Designing a minibinder against an Alveolata SUI1 domain-containing protein

The surface the binder covers on this SUI1 domain-containing protein from Alveolata is formed mostly by helices and loops. It mixes aromatic and aliphatic side chains with a lysine and several glutamates. The binder is a helical protein of 75 residues. All structures and outcomes here are computed predictions, and none comes from a binding experiment.

Target sequence: MASFKPEDELFGQSGGGMGDKGEEDVTRQYIHIRNQQRNGKKSFTLITGVPACFNHKKIVKYLKKSLNCNGNIVEDDNFGTVIQLQGDKRNDVAAFLYEEGIAERDQIKKHMN

Starting binder: QSAVFRRRTKQHYLRKLRRPERLTRTIVRRAERLVDMIEDPSFKRDMQILLMLLRRAYRAHVAAGGGGPDDAENQ

Folding the sequences together gives this model.
Amino acid sequence: MASFKPEDELFGQSGGGMGDKGEEDVTRQYIHIRNQQRNGKKSFTLITGVPACFNHKKIVKYLKKSLNCNGNIVEDDNFGTVIQLQGDKRNDVAAFLYEEGIAERDQIKKHMN
Amino acid sequence: QSAVFRRRTKQHYLRKLRRPERLTRTIVRRAERLVDMIEDPSFKRDMQILLMLLRRAYRAHVAAGGGGPDDAENQ
Repeated sequence: MASFKPEDELFGQSGGGMGDKGEEDVTRQYIHIRNQQRNGKKSFTLITGVPACFNHKKIVKYLKKSLNCNGNIVEDDNFGTVIQLQGDKRNDVAAFLYEEGIAERDQIKKHMN
Repeated sequence: QSAVFRRRTKQHYLRKLRRPERLTRTIVRRAERLVDMIEDPSFKRDMQILLMLLRRAYRAHVAAGGGGPDDAENQ
């Protein structure tokens, strides 16, 4: 709000939406996609932060079909509902979420480690 | 007539995939999949209504002459 300036909404008004200063929210909640190595040979892809307005079981269902891989949901005390897929599917998941309309590109954080 | 070996040449099949009605069905299936993945009931209902309205508008467009010949043969 401050340096971005409310009066910049002069220009943002012309281009933006209302309440569009949602970026002044405490940073948008991101969908995080991580690879977790199990044994040095096998890994899992972990997805956290998918909004509760979506059915995570259905998302897993369609991910498994689309990526031809195993997957399940794990409930975690800290991260909530976690989608777990077999293999390193980070790129494929990011593409799925965007192409199917579940997330915008800037909502997705693909972690390299 | 003998449908067993209908003249479904590669070119004919590609044209069917590009016809407005067929493209819309593919898009509709993707939209239905997205709606199926919505959990929030009010959000889901709103999206179902939106999808229904868009499908009806498109069917009306096709019925008014937007469709190509022979689209009715789609199996």

The starting design meets the target through its second helix, the loop after it and the beginning of its third helix. It serves as the first running best. Every mutation is in the binder, and each variant is built on the running best and compared with it.

What happens with R30→V/L34→F/M37→A, all in the second helix? Result: the variant is far inferior by the score, and no reliable pose is predicted. Binder R30 had hydrogen-bonded to the backbone of target E99, L34 had rested on target G101, and M37 had packed against target K58, I59, Y62 and I102. Valine cannot make that side-chain bond and alanine lacks methionine's reach, but the blame cannot be divided among the mutations.

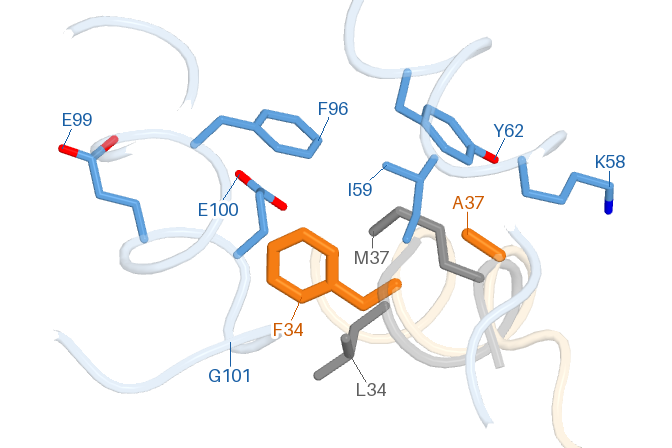
M37→A and L34→F with target K58, I59, Y62 and G101, showing old side chains in gray, new ones in orange and target residues in blue. Only one of the repeated predictions is pictured each time, with dashes for its possible hydrogen bonds; the text counts only contacts that most of the models share.

How does R30→H/M37→V/I38→M fare? Result: by the score it is far inferior, with no dependable placement on the target. Histidine is shorter than arginine and usually neutral, and branched valine probably cannot fill methionine's space. The loop residue I38, which lay against target F54, changes too, so the cause remains open.

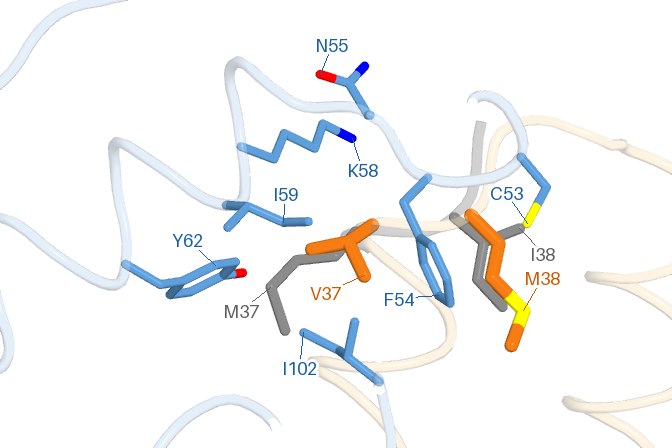
M37→V and I38→M with target F54, K58, I59 and Y62.

What does D36→Y do in the second helix? Result: this mutation alone makes the design far inferior by the score, and its pose becomes uncertain. The aspartate had touched target K58 and Y62, forming a salt bridge with the first and a hydrogen bond with the second. Tyrosine removes the negative charge and adds a bulky ring, either of which could disrupt that arrangement.

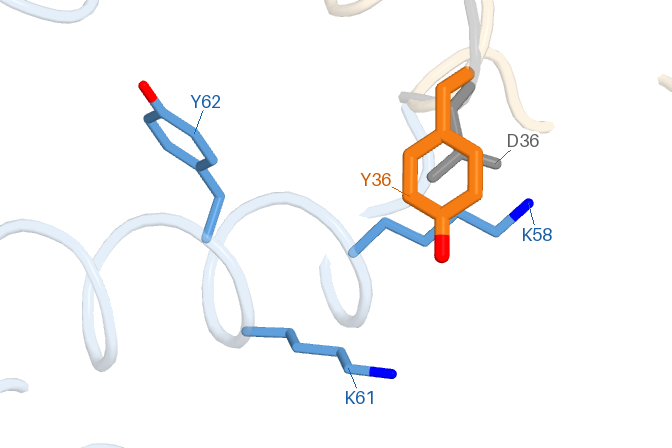
D36→Y with target K58, K61 and Y62.

And L34→Q, on the same helix? Result: it proves far inferior by the score, and the model cannot settle on a complex. The leucine had lain against target G101, where the absence of a side chain leaves backbone exposed. A flexible amide may cover that spot poorly without finding a hydrogen bond to compensate.

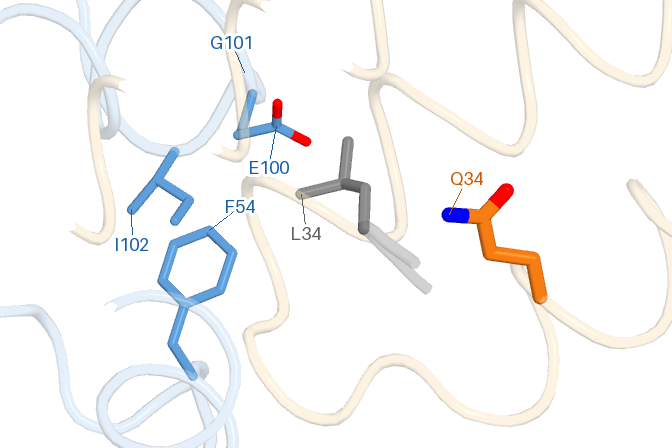
L34→Q with target F54, E100, G101 and I102.

What about I38→V in the loop? Result: the variant is inferior by the score. Valine still touches target F54, but binder R30 loses its hydrogen bond to target E99, and binder D40 stops packing on target C53. Removing a single carbon may be enough to change how the loop and its neighboring helix sit.

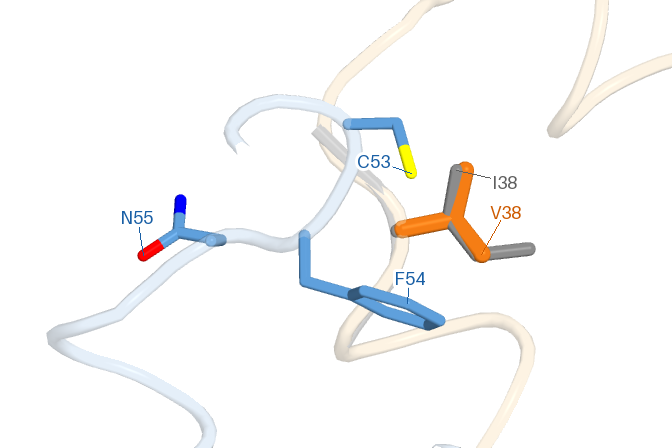
I38→V with target C53, F54 and N55.

How does L34→I/I38→L/F43→L compare? Result: the score marks it as inferior. Binder I34 reaches target F54 as well as G101, and L38 stays on F54. In the third helix, however, L43 loses the contact phenylalanine made with target C53. Binder D40 also gives up its packing and backbone hydrogen bond there, although E39 gains contact. A looser hold around target C53 is a plausible cause, but no one mutation is isolated.

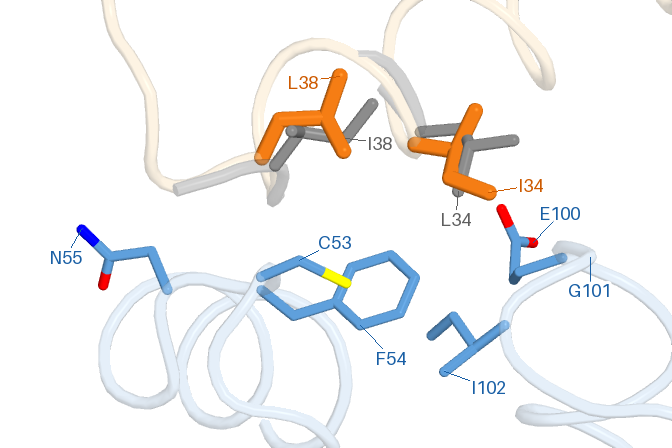
L34→I and I38→L with target C53, F54 and G101.

What follows from R30→L/L34→A/D40→N? Result: the design is far inferior by the score and has no trustworthy pose. Leucine cannot reproduce binder R30's bond to target E99, and alanine offers little cover for target G101. Binder D40 had bonded to target C53 through its backbone, which asparagine could do in principle, though the loss of charge might matter.

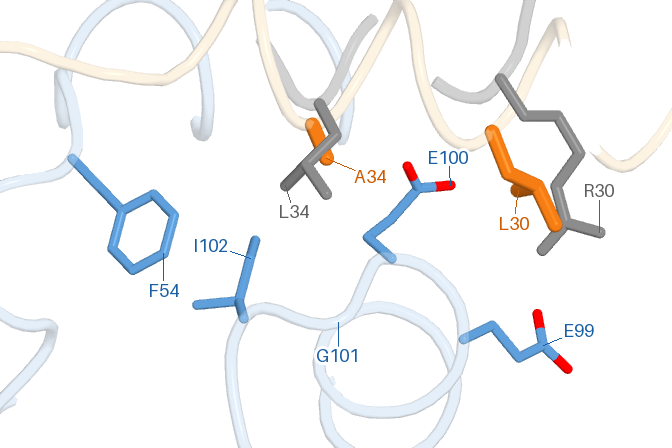
L34→A and R30→L with target E99, E100 and G101.

How does the design respond to D36→E? Result: it comes out far inferior by the score, without a convincing predicted complex. Glutamate keeps the charge but extends it by one carbon. Taken with the tyrosine variant, this suggests that pairing with target K58 and Y62 depends on aspartate's short reach, and that charge alone is insufficient.

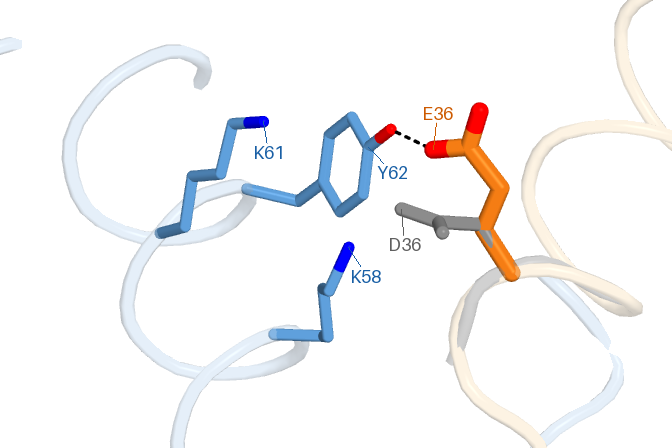
D36→E with target K58, K61 and Y62.

What does L34→H bring? Result: the variant is superior by the score and becomes the running best. Where leucine touched target G101, histidine packs on target F54 and I102 and hydrogen-bonds to the backbone of E100. The pose shifts: in the binder's first helix, S2 gains contact with target C53, and F5 with target Q29 and I31. Binder R30 loses its bond to the target E99 backbone. Since glutamine did poorly here, the benefit probably involves the ring's shape or the new pose, beyond simple polarity.

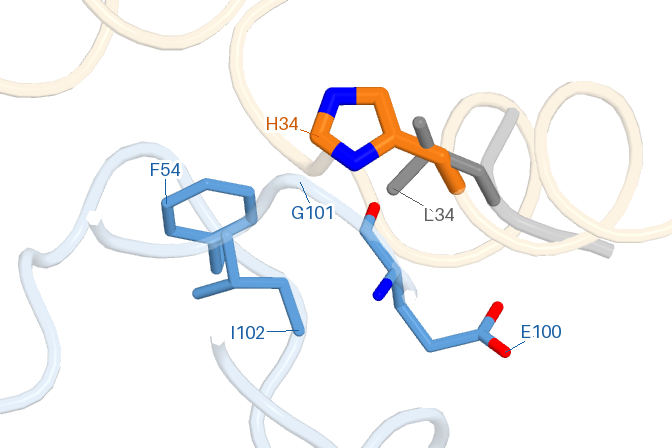
L34→H with target F54, E100, G101 and I102.

With H34 carried forward, how does H12→F/I27→T/D40→E fare? Result: it is far inferior by the score. Binder F12 touches target G101 as histidine did, E40 keeps the contacts with target C53, and position 27 has no lasting contact before or after. The losses lie elsewhere: binder Y13 no longer bonds to the target E100 backbone, and R30 loses its packing and salt bridge with target E99, while H34 gains contact with target G101. The mutations may act indirectly, by repositioning the helices.

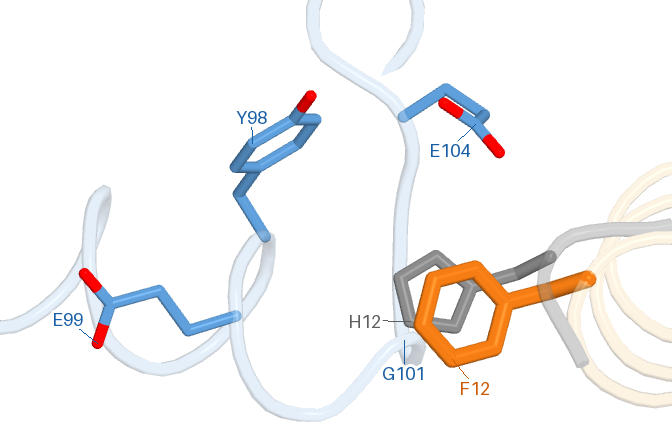
H12→F with target Y98, E99, G101 and E104.

What is the effect of Q11→R/R30→M/F43→Q? Result: by the score the variant is far inferior, and its placement is unresolved. Binder Q11 had no stable target contact, but R30 had formed salt bridges with target E99 and E100, and F43 had packed on target C53 and F54. Removing both a positive charge and an aromatic ring plausibly undermines separate parts of the interface.

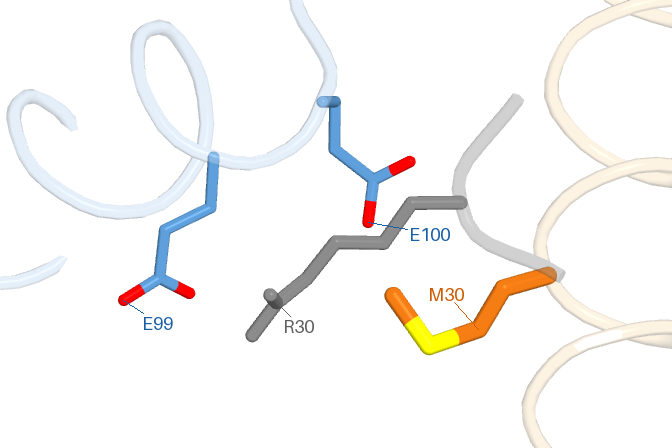
R30→M with target E99 and E100.

And Q1→S/H34→L/D36→Y? Result: this combination is far inferior by the score, with no credible pose. Binder Q1 had only grazed target Q29, and leucine gives up H34's hydrogen bond to target E100. D36→Y was already very damaging alone and could explain the outcome, so little can be inferred about the other two mutations.

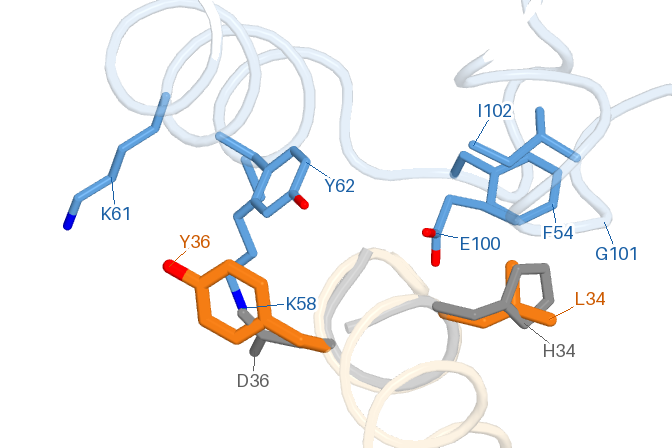
H34→L and D36→Y with target F54, K58, Y62 and E100.

What does H12→F do by itself in the first helix? Result: the score places it as inferior. Both rings pack on target G101, so the contacts do not explain the decline. The drop is smaller than when I27→T and D40→E came with it, suggesting that one or both added to the earlier loss.

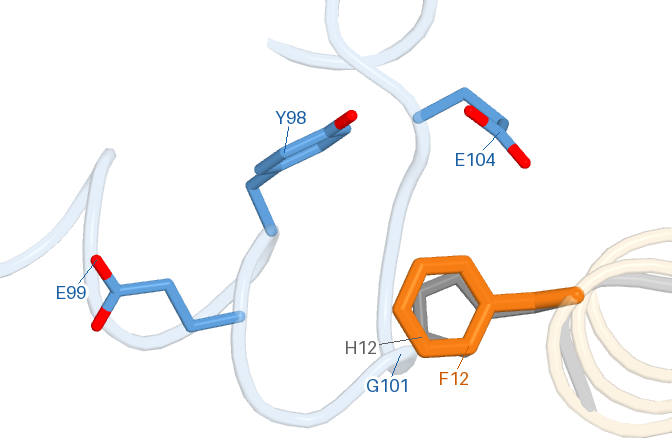
H12→F with target Y98, E99, G101 and E104.

How about S2→R, near the binder's amino terminus? Result: the variant is far inferior by the score, and the prediction offers no secure pose. The small serine had sat against target C53, which the binder's loop and F43 also touch. A long, charged arginine may not fit in that shared space.

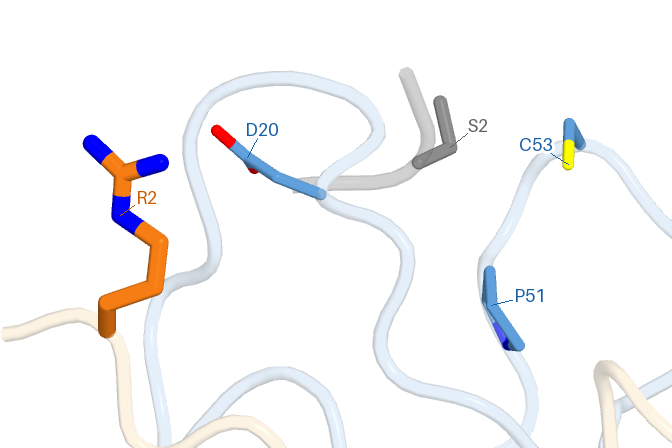
S2→R with target D20, P51 and C53.

What comes of H12→F/H34→L/L54→I? Result: the variant is far superior by the score and takes over as the running best. Binder F12 stays on target G101, while the restored L34 only brushes target F54, E100 and I102. Binder position 54, in the third helix, has no persistent target contact with either side chain, and R30 loses its salt bridge to target E100. These contacts do not account for the gain. H12→F alone was unfavorable, so the benefit seems to need one or both of its companions, perhaps through packing within the binder.

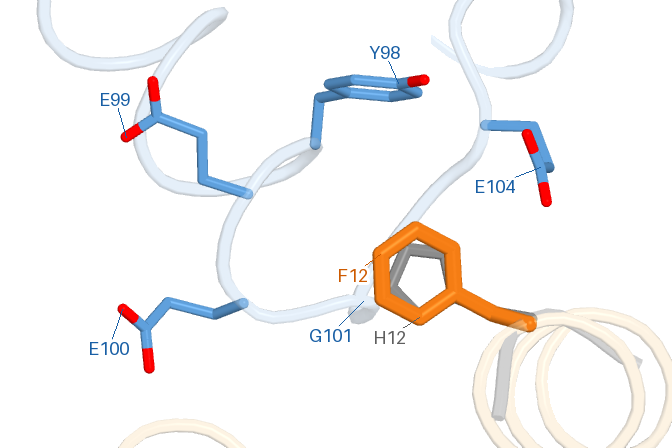
H12→F with target Y98, E99, E100, G101 and E104.

With those three mutations carried forward, what does Y13→H do? Result: it leaves the design far inferior by the score. The tyrosine, in the first helix, had packed on target E100 and hydrogen-bonded to its backbone, whereas histidine keeps no regular contact. The pose moves, and binder F5 loses target Q29, I31 and P51, although R30 regains its bond to the target E99 backbone. Tyrosine's longer reach probably helps hold this helix in place.

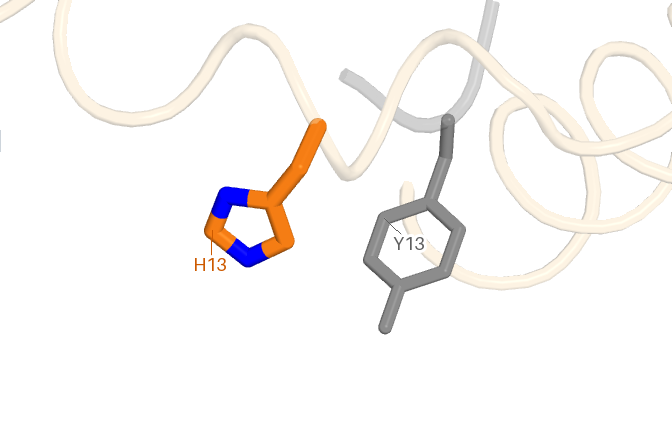
Y13→H, with no target residue near enough to be drawn.

What about P69→A in the fourth helix? Result: the variant is about level by the score, and the running best stays. Neither proline nor alanine makes a sustained contact with the target, which fits the lack of effect.

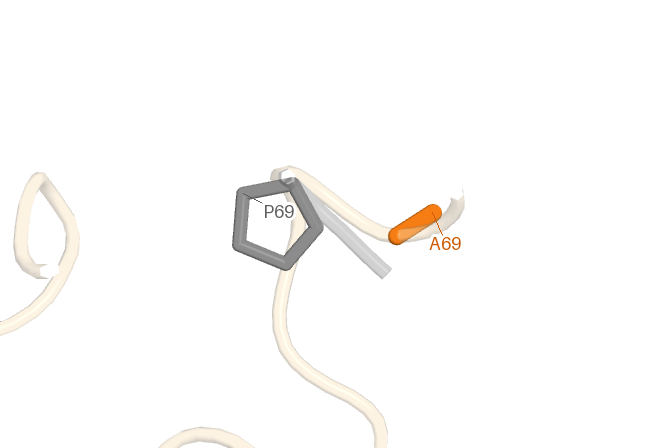
P69→A, with no target residue near enough to be drawn.

The best design overall comes from H12→F/H34→L/L54→I. Because position 34 returns to leucine, it differs from the start only by H12→F/L54→I. It is far superior to the start by the score, and its interface is predicted with confidence.

Final binder: QSAVFRRRTKQFYLRKLRRPERLTRTIVRRAERLVDMIEDPSFKRDMQILLMLIRRAYRAHVAAGGGGPDDAENQ

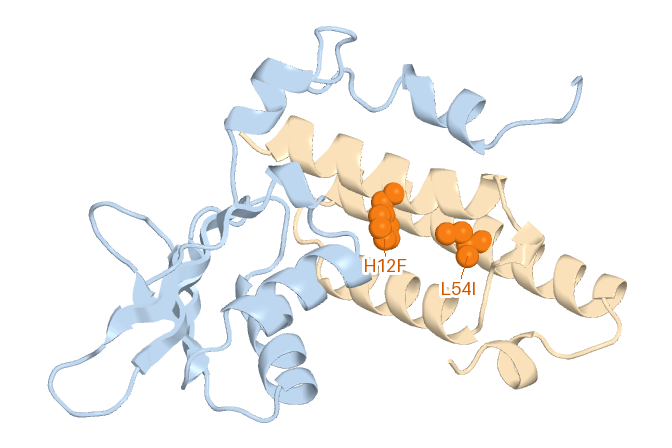
The whole final complex, with the target in pale blue, the binder in pale orange and side chains that differ from the start as orange spheres.

What does this target want from a binder? On the second helix, the predictions favor aspartate at 36 for target K58 and Y62, and arginines at 30 and 33 for target E99 and E100. They favor a long, nonpolar methionine at 37, lying against target K58, I59, Y62, F96, E100 and I102. The evidence for D36 is direct, whereas R30 and M37 change only alongside other residues and R33 is untested. Position 34 depends on context: histidine improves the starting design, yet the best design has leucine.

Around target C53, F54 and N55, the predictions favor isoleucine at binder position 38, an aromatic ring at 43, and a loop that lets binder residues 37, 39 and 40 form backbone hydrogen bonds. On the first helix, they favor a small residue at 2 and tyrosine at 13 to reach target E100. In the final model, binder F5 covers target Q29, I31, P51, A103 and Q107, while binder R7, R8 and R15 pair with target E23, D106 and E104 respectively, though these four are never mutated. Binder F12 and I54 are supported only as a pair, with leucine at 34.

The predictions argue against a longer or bulkier residue at binder position 36, glutamine at 34, valine at 38, arginine at 2 and histidine at 13. Even a change that preserves charge or hydrophobic character can weaken predicted binding here when it alters a side chain's reach.